The surface this minibinder covers on its target, a Roadblock/LAMTOR2 domain-containing protein from Nitrososphaerota, is mostly one helix, acidic at one end, with methionine and tyrosines in the middle. A short loop lies alongside. All structures and binding effects here are computed, not measured.

Target: MDFDKLFSDVLNLDPSIRYAAIQNNAGKIITGGFRENVVPILNDEDIQMMHYYASQRWQTRKNIEHKIGPAKYALAEYDKIKRISFPIDEKHLLMVTTEINSDHTNIIARVLELINNSKS

Starting binder: HEEYKRLLRELRKEAKALPDDAPNKDVRKLLKKAIKVLRKVSKVVHDPYLDMGTDQLAQVLADDDGDEDFSDEEISDIKTKADARAMIKLRALQ

In silico complex, binder last:
Amino acid sequence: MDFDKLFSDVLNLDPSIRYAAIQNNAGKIITGGFRENVVPILNDEDIQMMHYYASQRWQTRKNIEHKIGPAKYALAEYDKIKRISFPIDEKHLLMVTTEINSDHTNIIARVLELINNSKS
Amino acid sequence: HEEYKRLLRELRKEAKALPDDAPNKDVRKLLKKAIKVLRKVSKVVHDPYLDMGTDQLAQVLADDDGDEDFSDEEISDIKTKADARAMIKLRALQ
């Protein structure tokens, strides 16, 4: 899987996407960045903290997958932004941040298609 | 507390300084330091996800029998986890 290509395709998928990043299970950013002309709300330490917590939260979802199946995505909606996480393989997550007015249902469906196509 | 902040800053510096190809003894030294410091601070900065992460580092140390070196990827992940947990606890103490 080409993480740089997946990252680029996701970031450019929709104008409402602010940020995309691929991280490993330790919370290390493999590749990622903001859409051009987006002013980040969060500083570098905020971003690292969120990637760390994302890895820990995903581990808790994996702990129950033997009973209810693997989690497909997770959405957190804030007043100012939406954050969406996707498992892309056993060791990596894709993190996406969108504007609050995004059509997250459509974005989620299209991102899942991109991930699936990247596996083929 | 200023002592906790000092310990956390020291841990971050040590984690960042460890080479990704460090020998097993140096990796174990960082793991022992991280577990000790992070658990000490957890008495005043409680967060289940941080505690879970510290227990994961403890499990890495417990599973290491010393017969095989840590891979560069494993060392990078250990450093990332130790640094991130220390940074988050520092922010909580401000």

Each candidate mutates the working design, the best binder so far, and is compared with it.

## Leu50Trp and Asp77Trp

Binder Leu50 rests on target Tyr52, while Asp77 hydrogen-bonds to target Asn24 and touches Ala26. Do Leu50Trp and Asp77Trp leave binding unchanged?

No, predicted binding goes down sharply, and no reliable complex emerges. Two bulky rings may be more than these sites can hold.

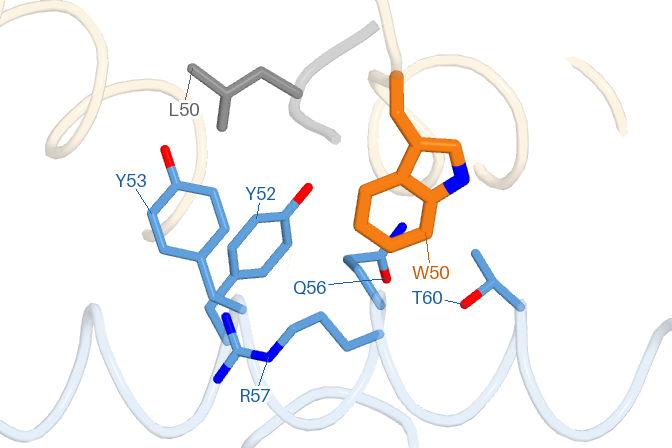
Leu50Trp overlaid on the earlier pose, old side chain gray and new orange, with target residues including Tyr52 and Tyr53 in blue. Only one of the repeated predictions is pictured each time, with dashes for its possible hydrogen bonds; the discussion ignores those that don't recur across predictions.

## Asp47Gly and Arg91Tyr

Binder Asp47 hydrogen-bonds to target Tyr53, and Arg91 forms salt bridges with target Glu45 and Asp46. How do Asp47Gly and Arg91Tyr affect recognition?

Predicted recognition suffers badly, leaving the binder's placement uncertain. Glycine has no side chain to bond with and tyrosine no positive charge, so both anchors are probably lost.

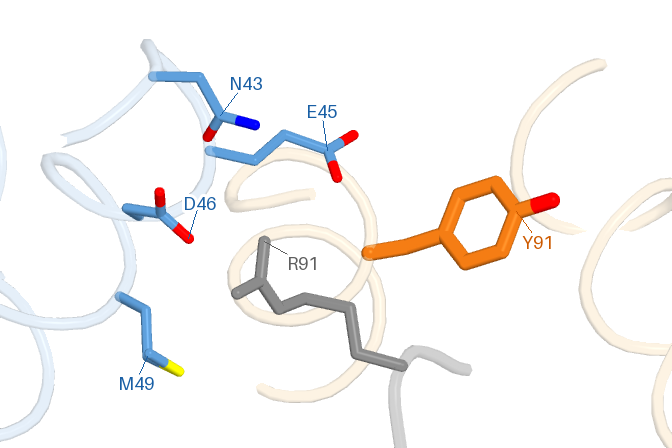
Arg91Tyr overlaid on the earlier pose, near target Glu45, Asp46 and Met49.

## Asp47Tyr and Ile88Leu

Binder Ile88 nestles against target Met49, Tyr52 and Tyr53, the last also Asp47's partner. Do Asp47Tyr and Ile88Leu cost us anything?

Yes, much predicted binding is lost, with no dependable pose. Leucine's different branching may fit poorly, or the tyrosine may crowd its neighbours.

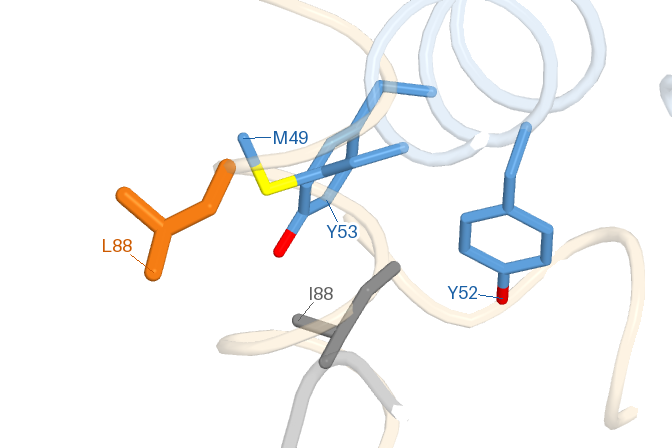
Ile88Leu overlaid on the earlier pose, against target Met49, Tyr52 and Tyr53.

## Leu38Phe and Lys81Arg

Binder Leu38, in helix 2, has no steady target contact; Lys81, in helix 4, touches target Ala26. Leu38Phe with Lys81Arg: keep, cut, or indifferent?

Keep; predicted binding improves, and both enter the working design. Arg81 still touches target Ala26 and Phe38 finds no steady partner, so the contacts don't explain the gain.

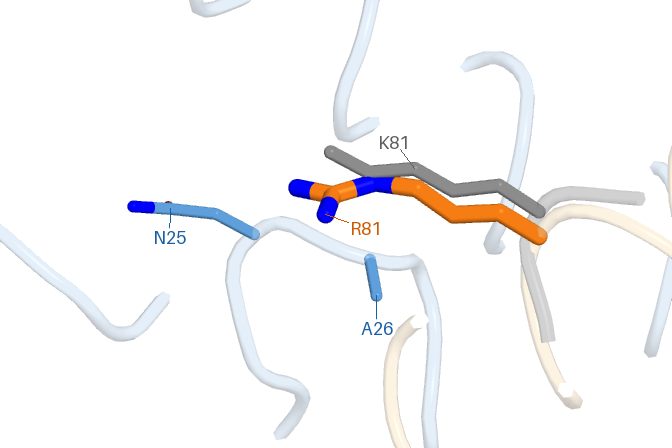
Lys81Arg beside target Asn25 and Ala26.

## Gln56Leu and Ser76Asp

Binder Gln56 hydrogen-bonds to the target's own Gln56, and binder Ser76 to target Lys28. Is binding the same after Gln56Leu and Ser76Asp?

No, modelled binding falls steeply, and the pose is unresolved. Aspartate might suit a nearby lysine, but leucine cannot keep the glutamine's hydrogen bond, which may matter more.

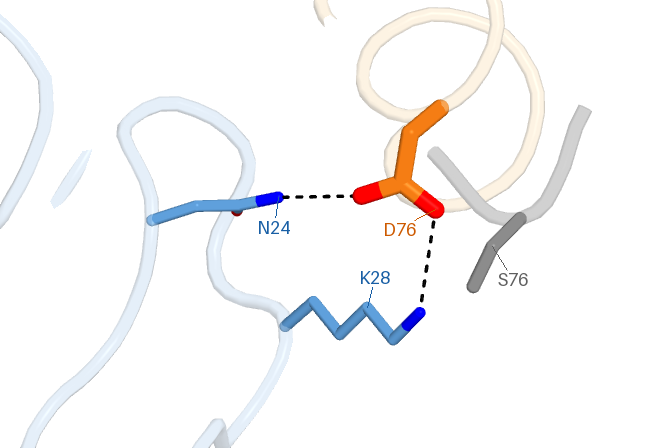
Ser76Asp beside target Asn24 and Lys28.

## Asp77Asn and Arg85Ile

Binder Asp77 bonds to target Asn24, while Arg85 both lies against and hydrogen-bonds to target Tyr52. What do Asp77Asn and Arg85Ile do to recognition?

It suffers greatly in the prediction, which offers no trustworthy arrangement. Removing two charges from helix 4 together may unsettle it, but neither mutation can be blamed alone.

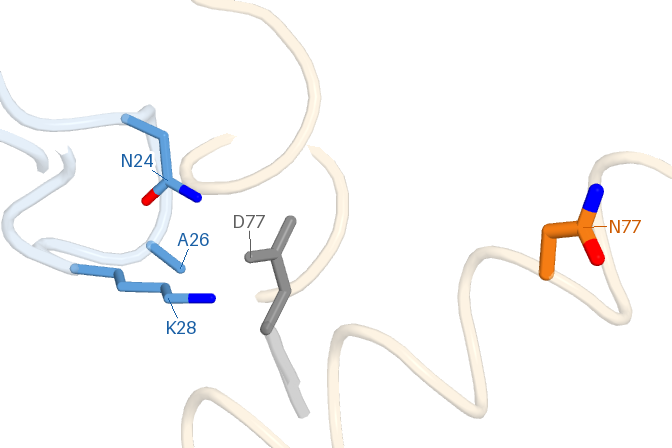
Asp77Asn overlaid on the earlier pose, near target Asn24, Ala26 and Lys28.

## Met52Gln and Asp77Asn

Binder Met52 leans on target Gln59 and Thr60, and Asp77 holds target Asn24. Is there a price for Met52Gln with Asp77Asn?

Yes, predicted binding declines. Gln52 hydrogen-bonds to target Gln56 and Asn77 keeps aspartate's contacts, but binder Thr80 leaves target Ala26. The new bonds perhaps fail to repay the lost packing.

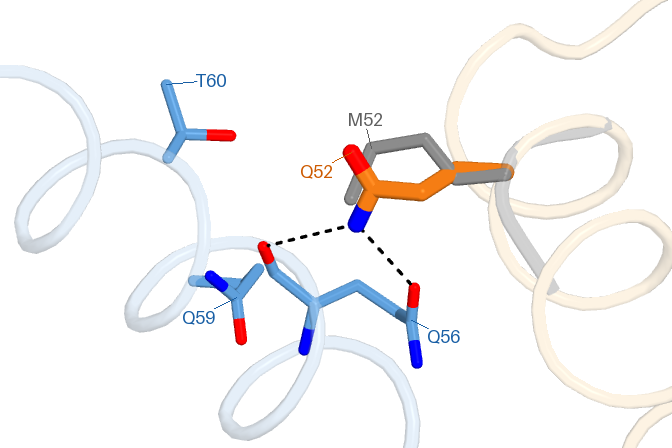
Met52Gln among target Gln56, Gln59 and Thr60.

## Gln56Ala and Arg81Trp

Binder Gln56 bonds to target Gln56, and Arg81 touches target Ala26. What is your call on Gln56Ala with Arg81Trp?

Cut; computed binding worsens greatly. Ala56 loses steady contact, Trp81 turns to target Tyr52, and that tyrosine loses its bond to binder Arg85 and its packing with Ile88. The large ring may be displacing its neighbours.

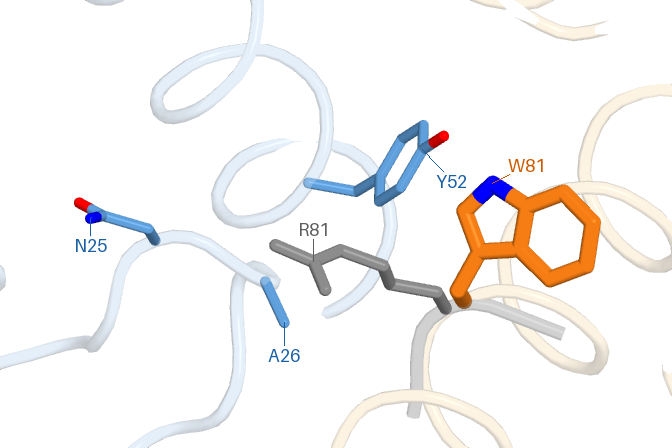
Arg81Trp with target Asn25, Ala26 and Tyr52.

## Arg12Tyr and Ser76Leu

Binder Arg12, in helix 1, forms a salt bridge with target Glu45, and Ser76 bonds to target Lys28. Do Arg12Tyr and Ser76Leu leave binding where it was?

No, predicted binding drops a long way. Tyr12 disengages, Leu76 merely rests on target Lys28, and binder Asp77 releases target Asn24 and Ala26. A new salt bridge from binder Glu73 to target Lys91 apparently cannot compensate.

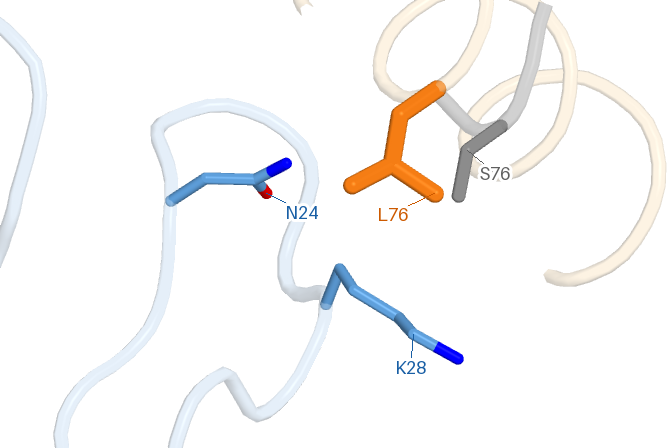
Ser76Leu beside target Asn24 and Lys28.

## Arg81Ile and Met87Phe

Binder Arg81 meets target Ala26, and Met87 lies across target Glu45, Gln48 and Met49. How does recognition respond to Arg81Ile and Met87Phe?

It suffers severely in the model, with no convincing docking. A rigid ring may not fit where flexible methionine does, though the isoleucine could also be responsible.

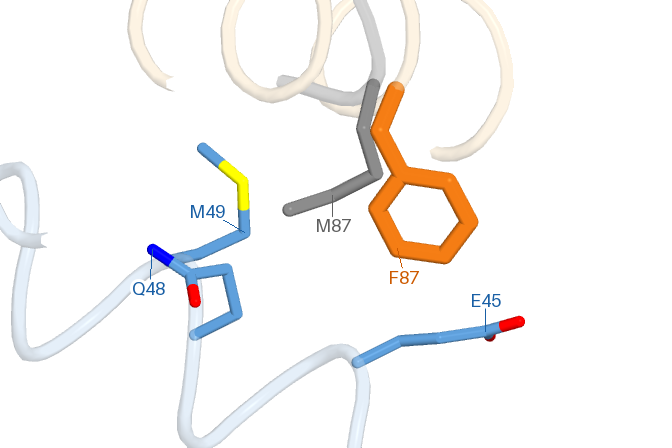
Met87Phe against target Glu45, Gln48 and Met49.

## Arg12Ser and Thr80Ile

Binder Arg12 pairs with target Glu45, and Thr80 touches target Ala26 and Lys28. Do Arg12Ser and Thr80Ile cost any binding?

Yes, the predicted loss is large. Ser12 makes no lasting contact, Ile80 keeps only target Lys28, and binder Met87 leaves target Gln48 and Met49. Binder Arg91 picks up target Glu45, but helix 4 seems less well seated.

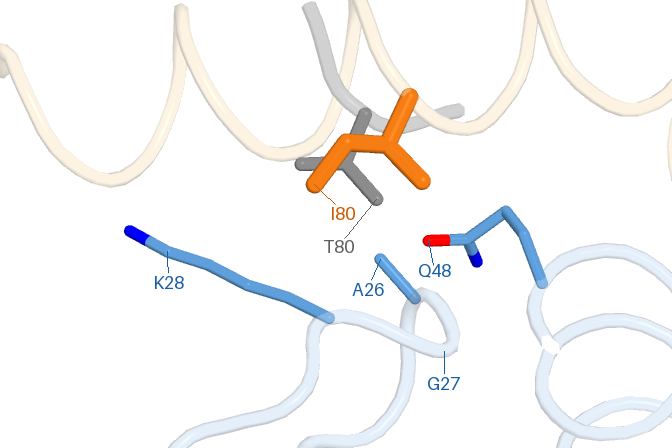
Thr80Ile near target Ala26, Gly27, Lys28 and Gln48.

## Gln56Ile and Asp77Thr

Binder Gln56 and Asp77 hydrogen-bond to target Gln56 and Asn24, respectively. Gln56Ile with Asp77Thr: keep, cut, or indifferent?

Cut; expected binding is far weaker, and the pose is uncertain. Both new side chains branch near the backbone, which may strain their helices as well as sacrifice those bonds.

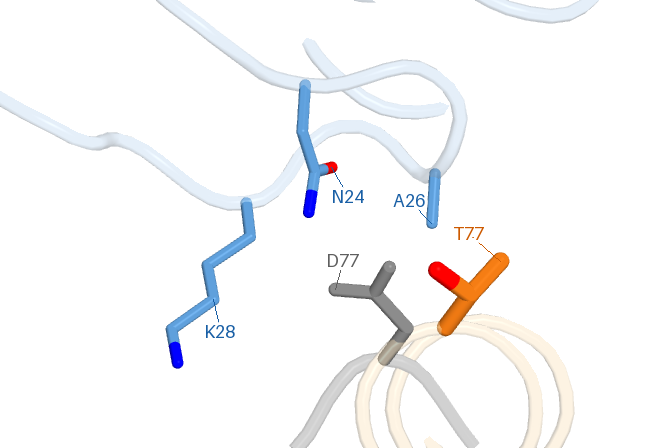
Asp77Thr near target Asn24, Ala26 and Lys28.

## Arg81Lys and Arg85Ile

Binder Arg81 touches target Ala26, and Arg85 bonds to target Tyr52. Do Arg81Lys and Arg85Ile leave binding unchanged?

No, predicted binding goes up greatly, and both join Phe38 in the working design. The restored Lys81 touches target Ala26, which binder Thr80 releases, and Ile85 lies on target Tyr52. A compact nonpolar group plausibly suits that ring. Yet Arg85Ile fares badly alongside Asp77Asn in the starting binder, so context appears to matter.

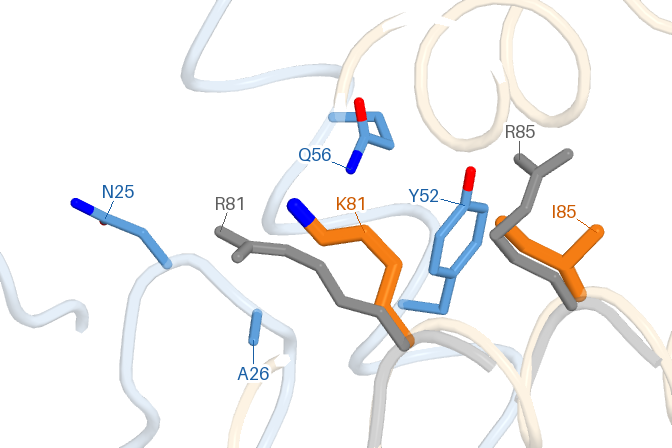
Arg81Lys and Arg85Ile with target Asn25, Ala26, Tyr52 and Gln56.

## Ala84Gly and Ile88Tyr

Binder Ala84 touches target Tyr52, and Ile88 meets target Met49, Tyr52 and Tyr53. What happens to recognition with Ala84Gly and Ile88Tyr?

Modelled recognition suffers heavily. Tyr88 keeps those partners and adds hydrogen bonds to the backbone of target Gln48 and Met49, while Gly84 only grazes target Gln48. Glycine may loosen the helix, or tyrosine may overfill the site.

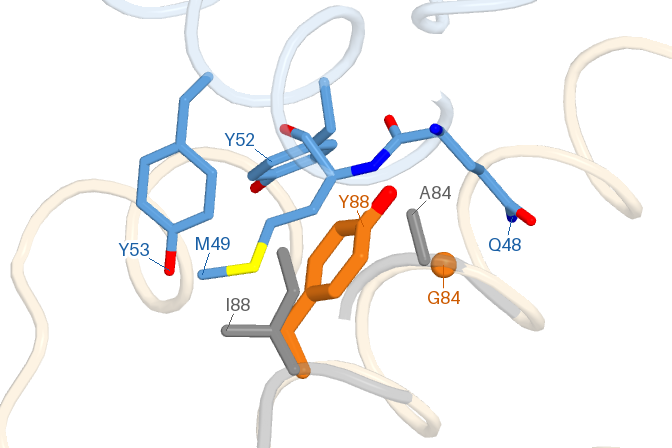
Ile88Tyr and Ala84Gly against target Gln48, Met49, Tyr52 and Tyr53.

## Asp77Ser and Ile85Asp

Binder Asp77 bonds to target Asn24, and Ile85 covers target Tyr52. Do we give anything up with Asp77Ser and Ile85Asp?

Yes, predicted binding weakens. Ser77 and Asp85 only brush target Ala26 and Tyr52, respectively, probably too short or too polar for these roles. Binder Tyr49 gains a backbone bond to target Gln56 and Thr80 regains target Ala26, seemingly not enough.

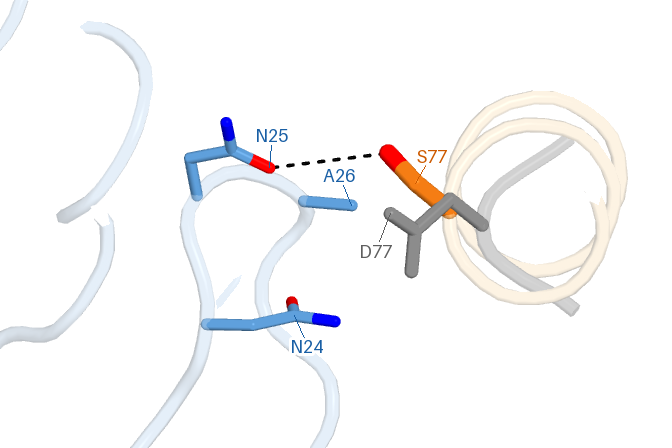
Asp77Ser beside target Asn24, Asn25 and Ala26.

## Leu50Pro and Arg91Glu

Binder Leu50 rests on target Tyr52, while Arg91 pairs with target Asp46 and touches Met49. Would you keep, cut, or shrug at Leu50Pro with Arg91Glu?

Cut; computed binding is much worse. Pro50 loses contact, Glu91 retains only target Met49, and binder Asp47 and Tyr49 lose their bonds to target Tyr53 and Tyr52. Proline likely distorts helix 3, while glutamate faces a like-charged patch.

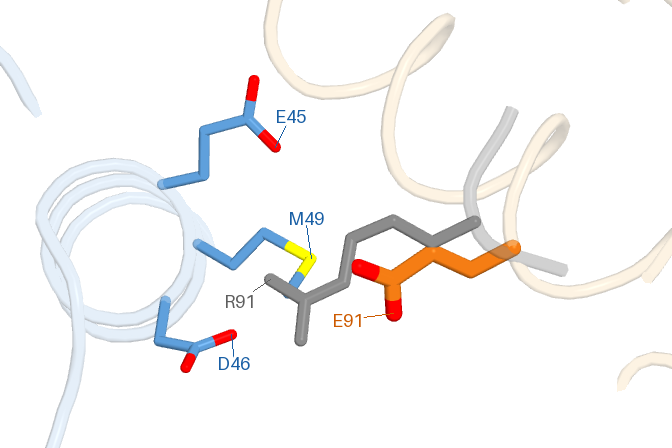
Arg91Glu near target Glu45, Asp46 and Met49.

## What this target wants

The best design overall comes from the Arg81Lys and Arg85Ile candidate. It differs from the start only by Leu38Phe and Arg85Ile, and is predicted to bind far better, in a confidently modelled complex.

Final binder: HEEYKRLLRELRKEAKALPDDAPNKDVRKLLKKAIKVFRKVSKVVHDPYLDMGTDQLAQVLADDDGDEDFSDEEISDIKTKADAIAMIKLRALQ

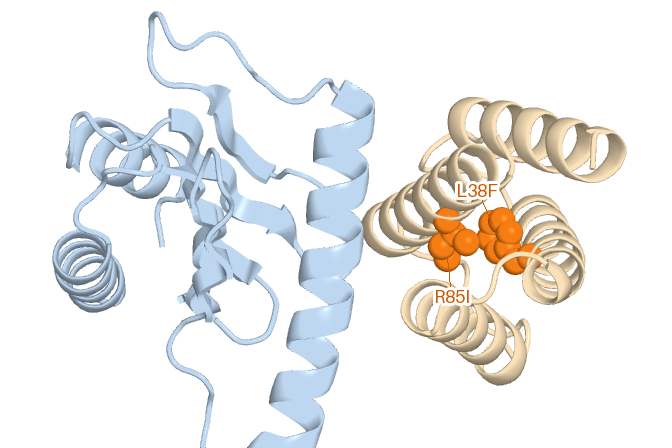
The whole final complex, target pale blue and binder pale orange, with Leu38Phe and Arg85Ile as orange spheres.

Because mutations come in pairs, lessons about single positions are inferences. The predictions favor a nonpolar face on binder helix 4, with small Ala84, branched Ile85 and Ile88, and flexible Met87 covering the target around Met49, Tyr52 and Tyr53. Binder Tyr49, Leu50 and Met52 extend that packing from helix 3, and Phe38 is retained outside the interface.

Around this core, they favor binder arginines at 12 and 91 facing target Glu45 and Asp46, a long basic side chain at binder 81, and hydrogen bonds from binder Asp47, Gln56, Ser76 and Asp77. They disfavor trading those polar groups for greasy ones, adding large rings to the interface, putting glycine or proline in the contact helices, and placing acids at binder 85 or 91.